The target is universal stress protein F from Alphaproteobacteria, a member of a family associated with bacterial responses to stress. The binder is an antibody Fv, with each chain numbered sequentially rather than by an antibody convention.

Target sequence: MYKCVLLPLDLNESSTWEKALTAARDICQSSDGTLHVMTVLPDYGMTIVGQYFPEGAEGDALEAALAELKKITAAHVGTEVALEHIVVQGTIHDQILAAAERIDTDLIVMAARRPGFADFLLGDTAYKVVRRYSHSVMIVRA

Starting antibody: VH: QVQLQQSGAELVKPGASVKLSCKASGYTSTSDKVYWVKQRPGQGLEWIGEISINSGKTNFNEKFKSKATLTVDKSSSTAYMQLSSLTSEDSAVYYCTRGFWFEYWGQGTLVTVSA VL: DIQMTQSPASLSVSVGETVTITCRASENILGWLAWYQQKQGKSPQLLVYAASLLEDGVPSRFSGSGSGTQYSLKINSLQSEDFGSYYCQHYLRRPETFGGGTKLEIK

Predicted complex (target, then binder):
């Protein structure tokens, strides 16, 4: 059924993505689909996160994020599922939607945290994606 | 690692058709798409279109929509591009590419259209 | 269609110089851009992806930068093997068009 699955991950919180990663892996395994695992780093100009990046460090941060993403998938997905890694920088929901369009995603799997101010940012991203994405979204609660 | 092997050079007459092939070998981490790119002698690169290996779905640059037909043989991991109604404007090197960032390129197939 | 305007069209420079090549997209491409090197008679070869990530095996004298509609490829301390043609490409949506190219020649 689902042949092209996109899974955005927040690398800072393993508890937020483990169940979503497992679900996406299992869906791709049963459907013989490709799992695209993605993380989005904040743009340099973003007020909350861009303020912490030293000048010229953005490329280094992207390389480190890609390495961490590959480490996570090697440990949790293995070699039985066709796998692609995507690391980009910018506004999280815009980048998720751009990736989904580029690869013709038929399912976006997203982790959601339980309600609370500290957890709301991931929920906010899921809300913005669901509003704009024209195909299936699966929300996996931690 | 992924390797893309393209079919050999073609010398064809105007009005004819030609079918180019692109065979992939390598591991399964490659994206599902095969892309085709045109390069006329001494000129830049033009995106022709793409085909999904799994679904056969195609997308084309409007410029090439009536010129090119894309197909795939999933069992052999081979993609094909047929160019129809050839003119001298179609004389070029044609590349296939794969990977999310076009990181894998075939060696190119030279097509020469000559009376 | 998103148009990619690449400049300059050609450069004549010496070994050891620093070169900057630019691409302007007709609309925001969200950093979905790559740079390629093509040597005479060879296939294009990926240098930079996601605007600023270096492909494995590419020398660190190459770097990409930019956001929105403006992107650059910089080559520090040019080497003799760096001469050839350079192209940018966007990947935001179809068609995924290339810049017009920059021919880098030895002076």
């Amino acid at each position: 059924m689902y042949k092209c699955v996109l899974l955005p991950l927040d690398l800072n919180e393993s508890s937020t993505w483990e169940k979503a990663l497992t679900a996406a892996r299992d869906i791709c395994q049963s459907s013989d689909g490709t799992l695209h695992v993605m993380t989005v780093l904040p743009d340099y100009g973003m007020t909350i996160v861009g303020q912490y990046f030293p000048e010229g460090a953005e490329g280094d941060a992207l390389e480190a994020a890609l390495a961490e993403l590959k480490k996570i998938t090697a440990a949790h997905v293995g070699t039985e599922v066709a796998l692609e890694h995507i690391v980009v920088q910018g506004t999280i929901h815009d980048q998720i939607l751009a990736a989904a369009e580029r690869i013709d995603t038929d399912l976006i799997v997203m982790a959601a945290r339980r309600p609370g101010f500290a957890d709301f940012l991931l929920g906010d991203t899921a809300y913005k994606v669901v509003r704009r994405y024209s195909h299936s979204v699966m929300i996996v609660r931690a | 690692q992924v390797q893309l092997q393209q079919s050999g050079a073609e010398l064809v007459k105007p009005g004819a058709s030609v079918k180019l092939s692109c065979k992939a070998s390598g591991y399964t981490s490659t994206s599902d798409k095969v892309y085709w790119v045109k390069q006329r002698p001494g000129q830049g690169l033009e995106w022709i279109g793409e085909i999904s290996i799994n679904s056969g779905k195609t997308n084309f640059n409007e410029k090439f929509k009536s010129k090119a037909t894309l197909t795939v043989d999933k069992s052999s991991s081979t993609a094909y591009m047929q160019l129809s109604s050839l003119t001298s404007e179609d004389s070029a090197v044609y590349y296939c590419t794969r990977g999310f960032w076009f990181e894998y390129w075939g060696q190119g197939t030279l097509v020469t259209v000559s009376a | 269609d998103i148009q990619m305007t690449q400049s300059p069209a050609s450069l004549s420079v010496s070994v050891g110089e620093t070169v900057t090549i630019t691409c302007r997209a007709s609309e925001n491409i969200l950093g979905w851009l790559a740079w390629y090197q093509q040597k005479q008679g060879k296939s294009p070869q990926l240098l930079v992806y996601a605007a600023s990530l270096l492909e494995d095996g590419v020398p660190s004298r190459f770097s990409g930068s930019g956001s929105g509609t403006q992107y650059s490829l910089k080559i520090n301390s040019l080497q003799s093997e760096d001469f050839g043609s350079y192209y940018c490409q966007h990947y935001l949506r179809r068609p995924e068009t290339f810049g017009g190219g920059t021919k880098l020649e030895i002076k």

The site spans a strand and neighboring helices. The target's Ile86, Val88, Ala98 and Ala99 offer nonpolar surface near its charged Arg102 and Asp104, while another helix presents Leu62 and Glu63.

At the start, light-chain Trp32 lies against target Val88, Ala98, Ala99 and Arg102 and hydrogen-bonds to Gln95. Light-chain Glu96 forms a salt bridge with target Arg102, and heavy-chain Lys33 and light-chain Arg94 both pair with target Asp104.

Each round is compared with the parent sequence, the best design up to that point. All structures and binding changes here are computed predictions, not measurements.

## Round 1: Heavy-chain 99 and 102, light-chain 53

Heavy-chain Gly99Asp + Phe102Gly with light-chain Leu53Ile is expected to leave binding about the same. Both heavy-chain positions give up a faint contact with target Arg102. Light-chain Ile53 keeps leucine's contacts with target Leu62 and Glu63 and adds Val87.

Elsewhere, target Arg102 gains a salt bridge with heavy-chain Glu50 but loses its hydrogen bond to the heavy-chain Phe100 backbone and its contact with light-chain Tyr91. Gains and losses may offset each other, and the parent sequence stays.

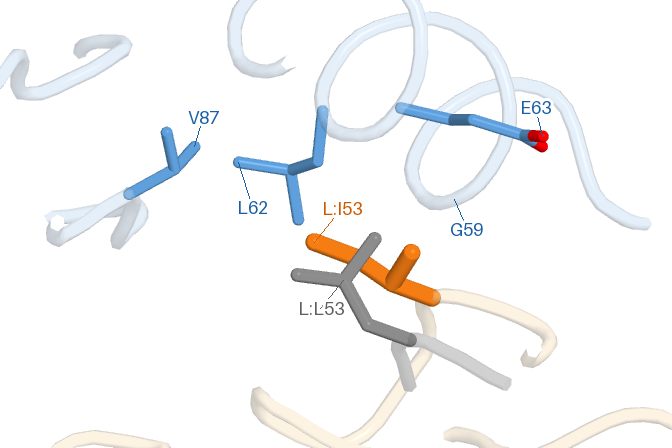
Light-chain Leu53Ile is shown with the old side chain in gray, the new one in orange, and target Gly59, Leu62, Glu63 and Val87 in blue. Here and below, any dashes link polar atoms that lie close in one sampled model; only those that persist from model to model count as bonds in the text.

## Round 2: Heavy-chain 102

Heavy-chain Phe102Val is expected to help, and it enters the parent sequence. This CDR-H3 residue only grazes target Arg102 before and after, so its own contacts do not explain the gain.

However, heavy-chain Lys33 adds a hydrogen bond to the backbone of target Arg102, and light-chain Arg94 adds a salt bridge with target Glu101. A compact, branched residue may let the surrounding loops settle more favorably.

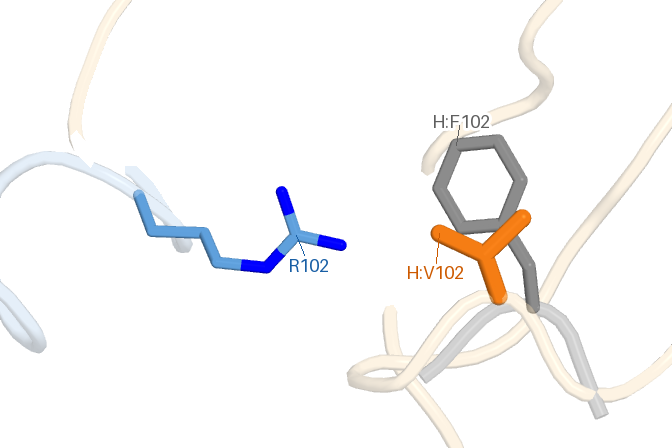
Heavy-chain Phe102Val is shown with target Arg102.

## Round 3: Heavy-chain 100

Also in CDR-H3, heavy-chain Phe100Leu is expected to help and is carried forward. Phenylalanine rests against target Glu84, Ile86, Arg102 and Ile103. Leucine retains only the packing against Ile86 and the hydrogen bond from its own backbone to Arg102. Heavy-chain Thr30 now meets target Thr34, while heavy-chain Lys33 loses its recently gained hydrogen bond.

Touching more residues need not mean fitting better. A smaller aliphatic side chain may suit the surface at target Ile86 more comfortably than a rigid ring.

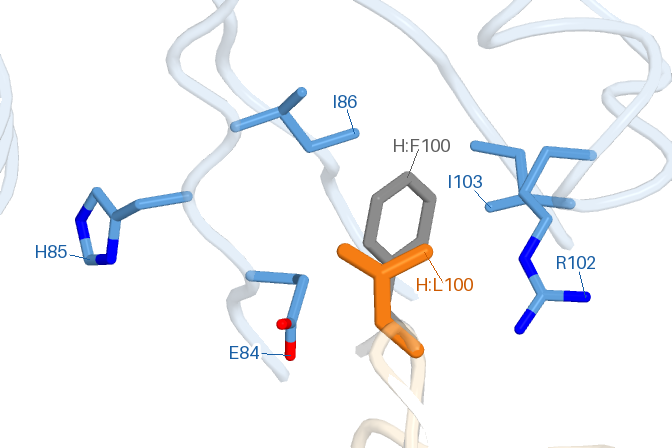
Heavy-chain Phe100Leu appears among target Glu84, His85, Ile86, Arg102 and Ile103.

## Round 4: Light-chain 92

Little change is expected from light-chain Leu92Tyr, so the parent sequence keeps leucine. In CDR-L3, that leucine brushes target Ala98 and Glu101, whereas tyrosine sits more fully against Ala98. Heavy-chain Thr30 loses its contact with target Thr34. Alanine offers only a methyl group, so covering it more closely may bring little reward.

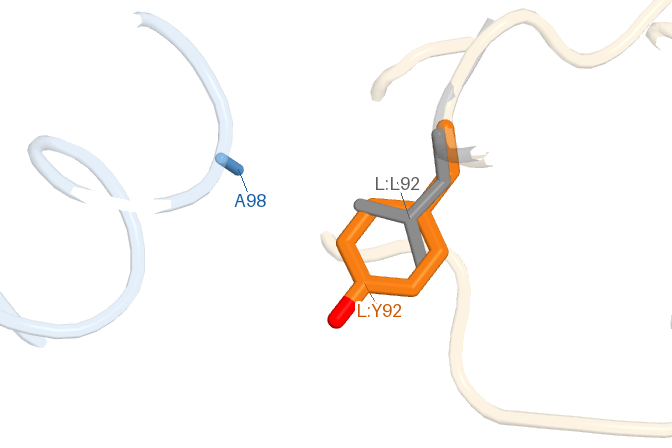
Light-chain Leu92Tyr is drawn beside target Ala98.

## Round 5: Heavy-chain 33, light-chain 91 and 92

Heavy-chain Lys33Leu with light-chain Tyr91Leu + Leu92Tyr is expected neither to help nor to hurt, and the set is dropped. Replacing the CDR-H1 lysine removes its salt bridge with target Asp104, but heavy-chain Lys57 takes up that partner, possibly compensating.

Light-chain Leu91 lies against target Arg102 as tyrosine does, and light-chain Tyr92 again covers target Ala98. Among other shifts, heavy-chain Trp101 reaches target Val88, while heavy-chain Thr30 loses its packing against target Thr34 and Glu84. A neutral combination like this can conceal opposing effects.

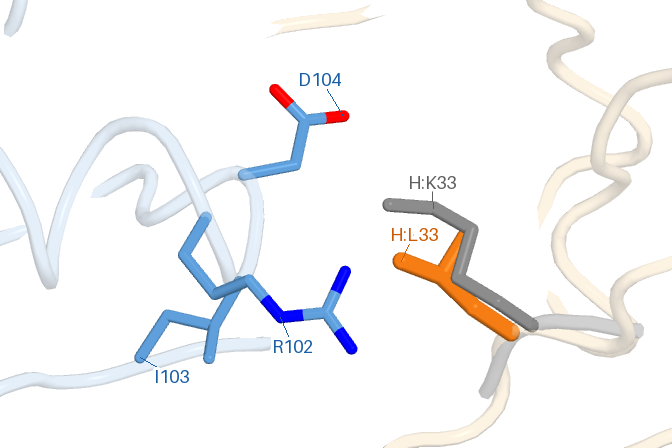
Heavy-chain Lys33Leu is shown near target Arg102, Ile103 and Asp104.

## Round 6: Light-chain 94

With light-chain Arg94Tyr, predicted binding holds about level, and the parent sequence is unchanged. The CDR-L3 arginine forms salt bridges with target Glu101 and Asp104, while tyrosine finds no consistent partner.

The lost contacts would suggest a penalty. One possible reason none appears is that exposed salt bridges often contribute little overall, because both charges must shed some water to pair.

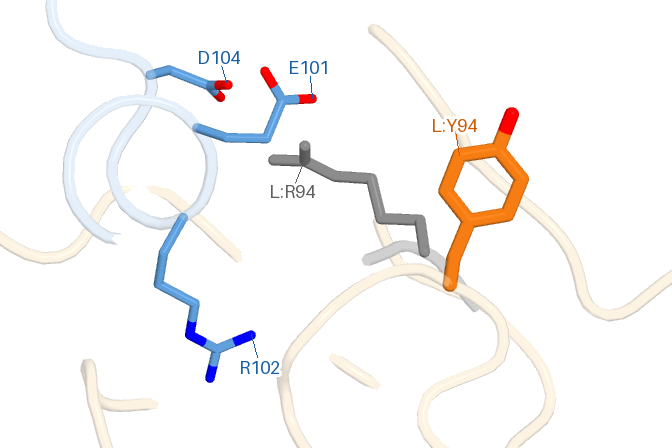
Light-chain Arg94Tyr appears with target Glu101, Arg102 and Asp104.

## Round 7: Heavy-chain 29

Heavy-chain Ser29Pro is expected to make little difference and is not kept. The CDR-H1 serine only skims target Thr34 and Ala82, and proline makes no lasting contact. Neighboring heavy-chain Thr30 also leaves target Thr34. This position seems peripheral enough to tolerate proline's restricted backbone.

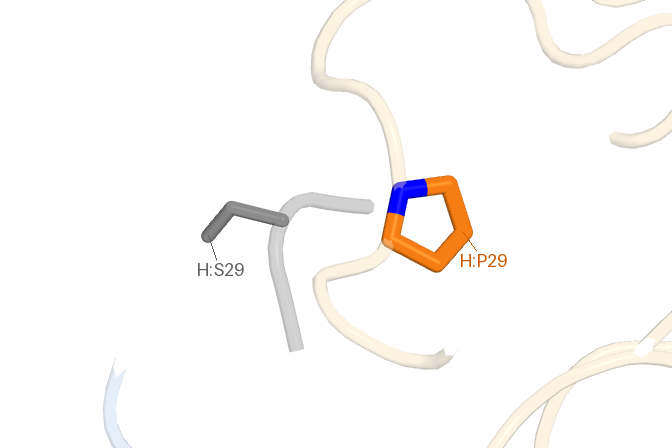
Heavy-chain Ser29Pro is shown with the old binder laid onto the new pose and no target residue near enough to draw.

## Round 8: Light-chain 30

Light-chain Leu30Phe is expected to hurt, so leucine stays in CDR-L1. Both residues lie against target Asp94 and hydrogen-bond through their backbone to target Gln95, leaving the loss unexplained by contacts. A broad, rigid ring may simply be harder to accommodate beside this polar stretch of helix.

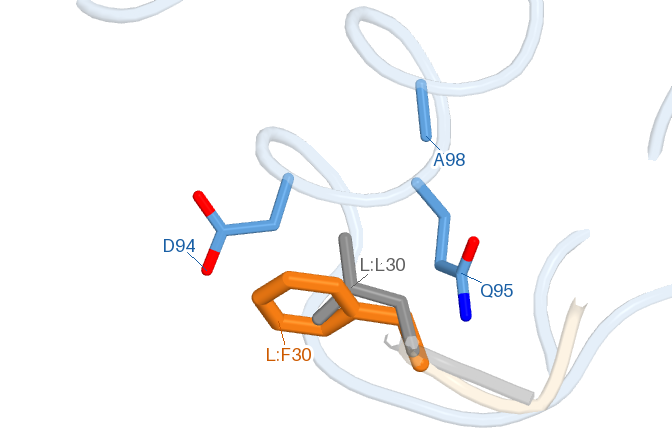
Light-chain Leu30Phe is drawn with target Asp94, Gln95 and Ala98.

## Round 9: Heavy-chain 100, light-chain 52 and 92

Together, heavy-chain Leu100Phe and light-chain Ser52Gly + Leu92Asp are expected to hurt, and none is retained. Phenylalanine recovers its wider contacts with target Glu84, Arg102 and Ile103, but heavy-chain Tyr35 loses a hydrogen bond to Arg102. Light-chain Gly52 gives up a faint contact with target Glu58, and light-chain Asp92 only grazes target Ala98.

The result agrees with the preference for leucine in round 3. Placing aspartate near target Glu101 could also be unfavorable, though this round cannot separate the causes.

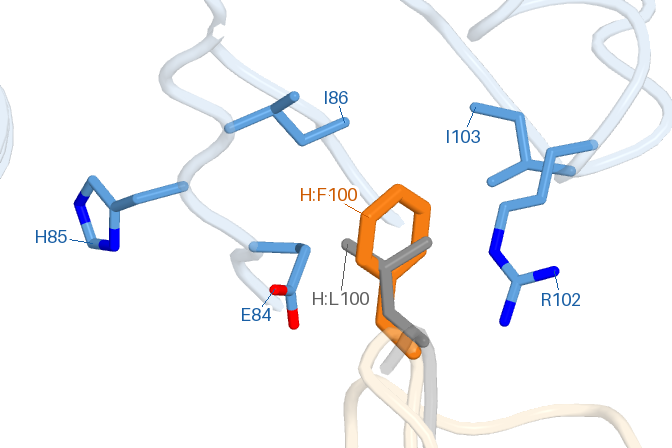
Heavy-chain Leu100Phe is shown among target Glu84, His85, Ile86, Arg102 and Ile103.

## Round 10: Light-chain 52, 53 and 91

Light-chain Ser52Ala + Leu53Gly + Tyr91Leu is expected to help, and all three substitutions join the parent sequence. In CDR-L2, Ala52 rests against target Glu58, which serine only brushes. Gly53 trades leucine's packing against target Leu62 and Glu63 for glancing contact. Smaller side chains may let this loop sit differently along the helix.

In CDR-L3, Leu91 maintains contact with target Arg102. Heavy-chain Trp101 gains target Val88, as in round 5, suggesting that the shared Tyr91Leu makes room for it. Contacts with target Thr34 and Asp94 are lost. The predicted benefit belongs to the set, since no substitution is isolated.

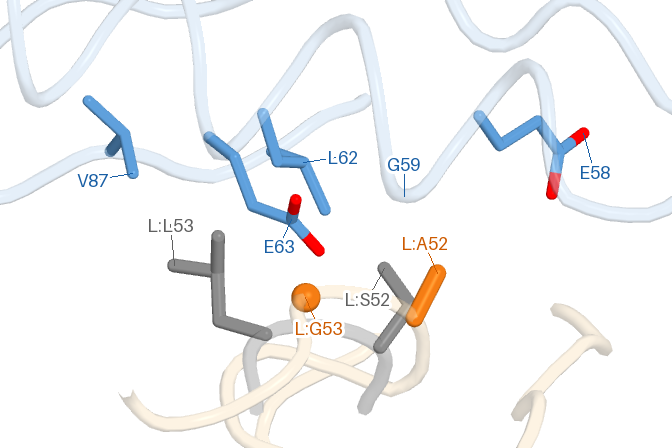
Light-chain Ser52Ala + Leu53Gly appears with target Glu58, Gly59, Leu62, Glu63 and Val87.

## Round 11: Light-chain 92

On the new parent sequence, light-chain Leu92Tyr is expected to be neutral and is left out. Tyrosine again firms up a faint contact with target Ala98, and the backbone of light-chain Leu91 gains a hydrogen bond to target Arg102. Matching results in two backgrounds suggest that a ring here adds little.

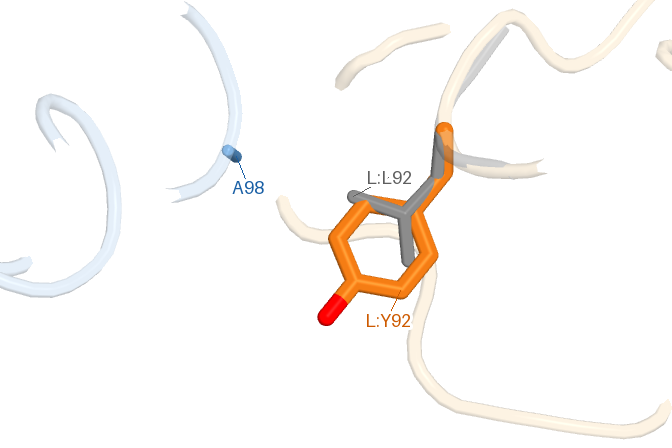
Light-chain Leu92Tyr is shown next to target Ala98.

## Round 12: Light-chain 30

No clear change is expected from light-chain Leu30Met, and leucine remains. Methionine preserves the backbone hydrogen bond to target Gln95 and adds packing against target Asp94 and Gln95. Its flexibility may explain why it is tolerated where phenylalanine is not, although the two are tested on different parent sequences.

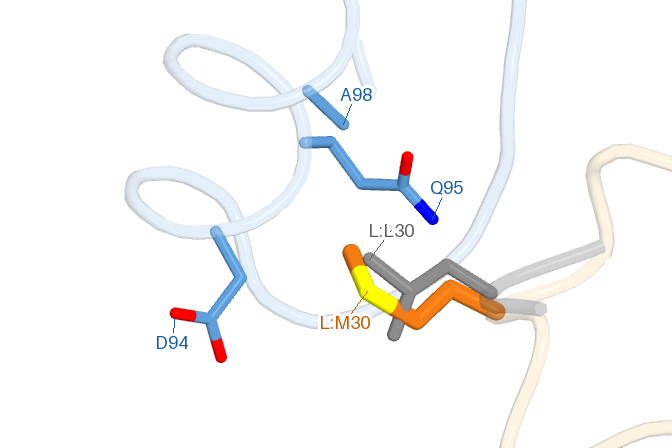
Light-chain Leu30Met is drawn alongside target Asp94, Gln95 and Ala98.

## Round 13: Heavy-chain 31

Heavy-chain Ser31Gly leaves expected binding much as it is, so the parent sequence keeps serine. This CDR-H1 position hydrogen-bonds to target Glu84 through its backbone. Glycine makes the same bond, which probably explains why the side chain is dispensable.

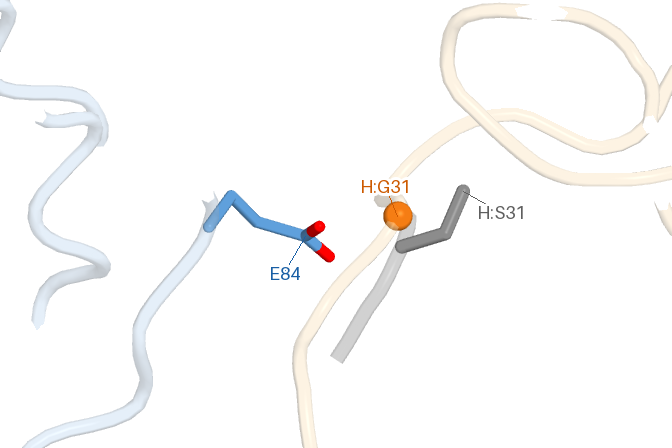
Heavy-chain Ser31Gly is shown with target Glu84.

## Round 14: Light-chain 53

Light-chain Gly53Pro is expected neither to help nor to hurt, and glycine stays. Proline turns glancing contacts with target Gly59, Leu62 and Glu63 into closer packing. With no predicted gain from that packing, filling this space appears to matter little.

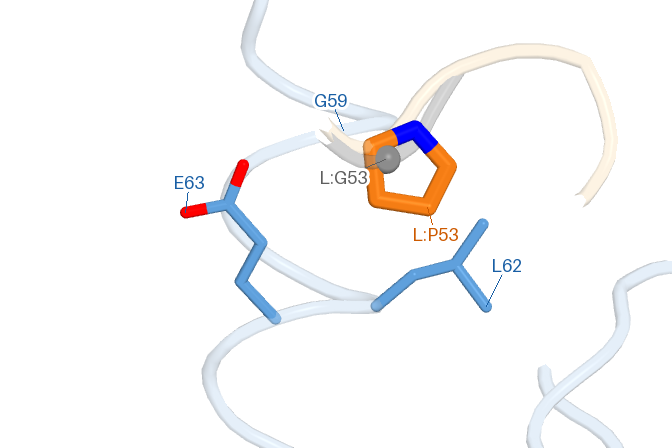
Light-chain Gly53Pro appears beside target Gly59, Leu62 and Glu63.

## The resulting design

The best design carries heavy-chain Phe100Leu + Phe102Val and light-chain Ser52Ala + Leu53Gly + Tyr91Leu. It is predicted to bind far better than the starting antibody, and its interface is modelled with confidence.

Final antibody: VH: QVQLQQSGAELVKPGASVKLSCKASGYTSTSDKVYWVKQRPGQGLEWIGEISINSGKTNFNEKFKSKATLTVDKSSSTAYMQLSSLTSEDSAVYYCTRGLWVEYWGQGTLVTVSA VL: DIQMTQSPASLSVSVGETVTITCRASENILGWLAWYQQKQGKSPQLLVYAAAGLEDGVPSRFSGSGSGTQYSLKINSLQSEDFGSYYCQHLLRRPETFGGGTKLEIK

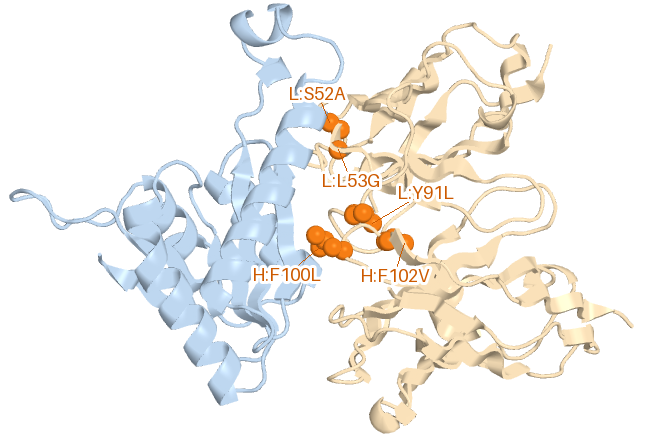
The whole final complex shows the target in pale blue and the binder in pale orange, with side chains that differ from the start as orange spheres.

## What this target wants from a binder

The predictions favor a binder that surrounds target Arg102 and covers the adjacent nonpolar surface. Light-chain Glu96 supplies the opposite charge, light-chain Trp32 and Leu91 lie against the arginine, and heavy-chain Tyr35 and the heavy-chain Leu100 backbone hydrogen-bond to it. That leucine also covers target Ile86, while light-chain Trp32 and heavy-chain Trp101 meet target Val88. The tryptophans, glutamate and tyrosine are never varied, so their importance is inferred from contacts. Heavy-chain Lys33 and light-chain Arg94 pair with target Asp104, though the arginine can be replaced by tyrosine at little predicted cost.

The favored substitutions all reduce side-chain size: leucine at heavy-chain 100, valine at heavy-chain 102 and, as a group, alanine, glycine and leucine at light-chain 52, 53 and 91. Light-chain 30 accepts leucine or methionine. The predictions argue against phenylalanine at heavy-chain 100 and 102 or light-chain 30, and they show no clear reward for extra packing at light-chain 53 or 92.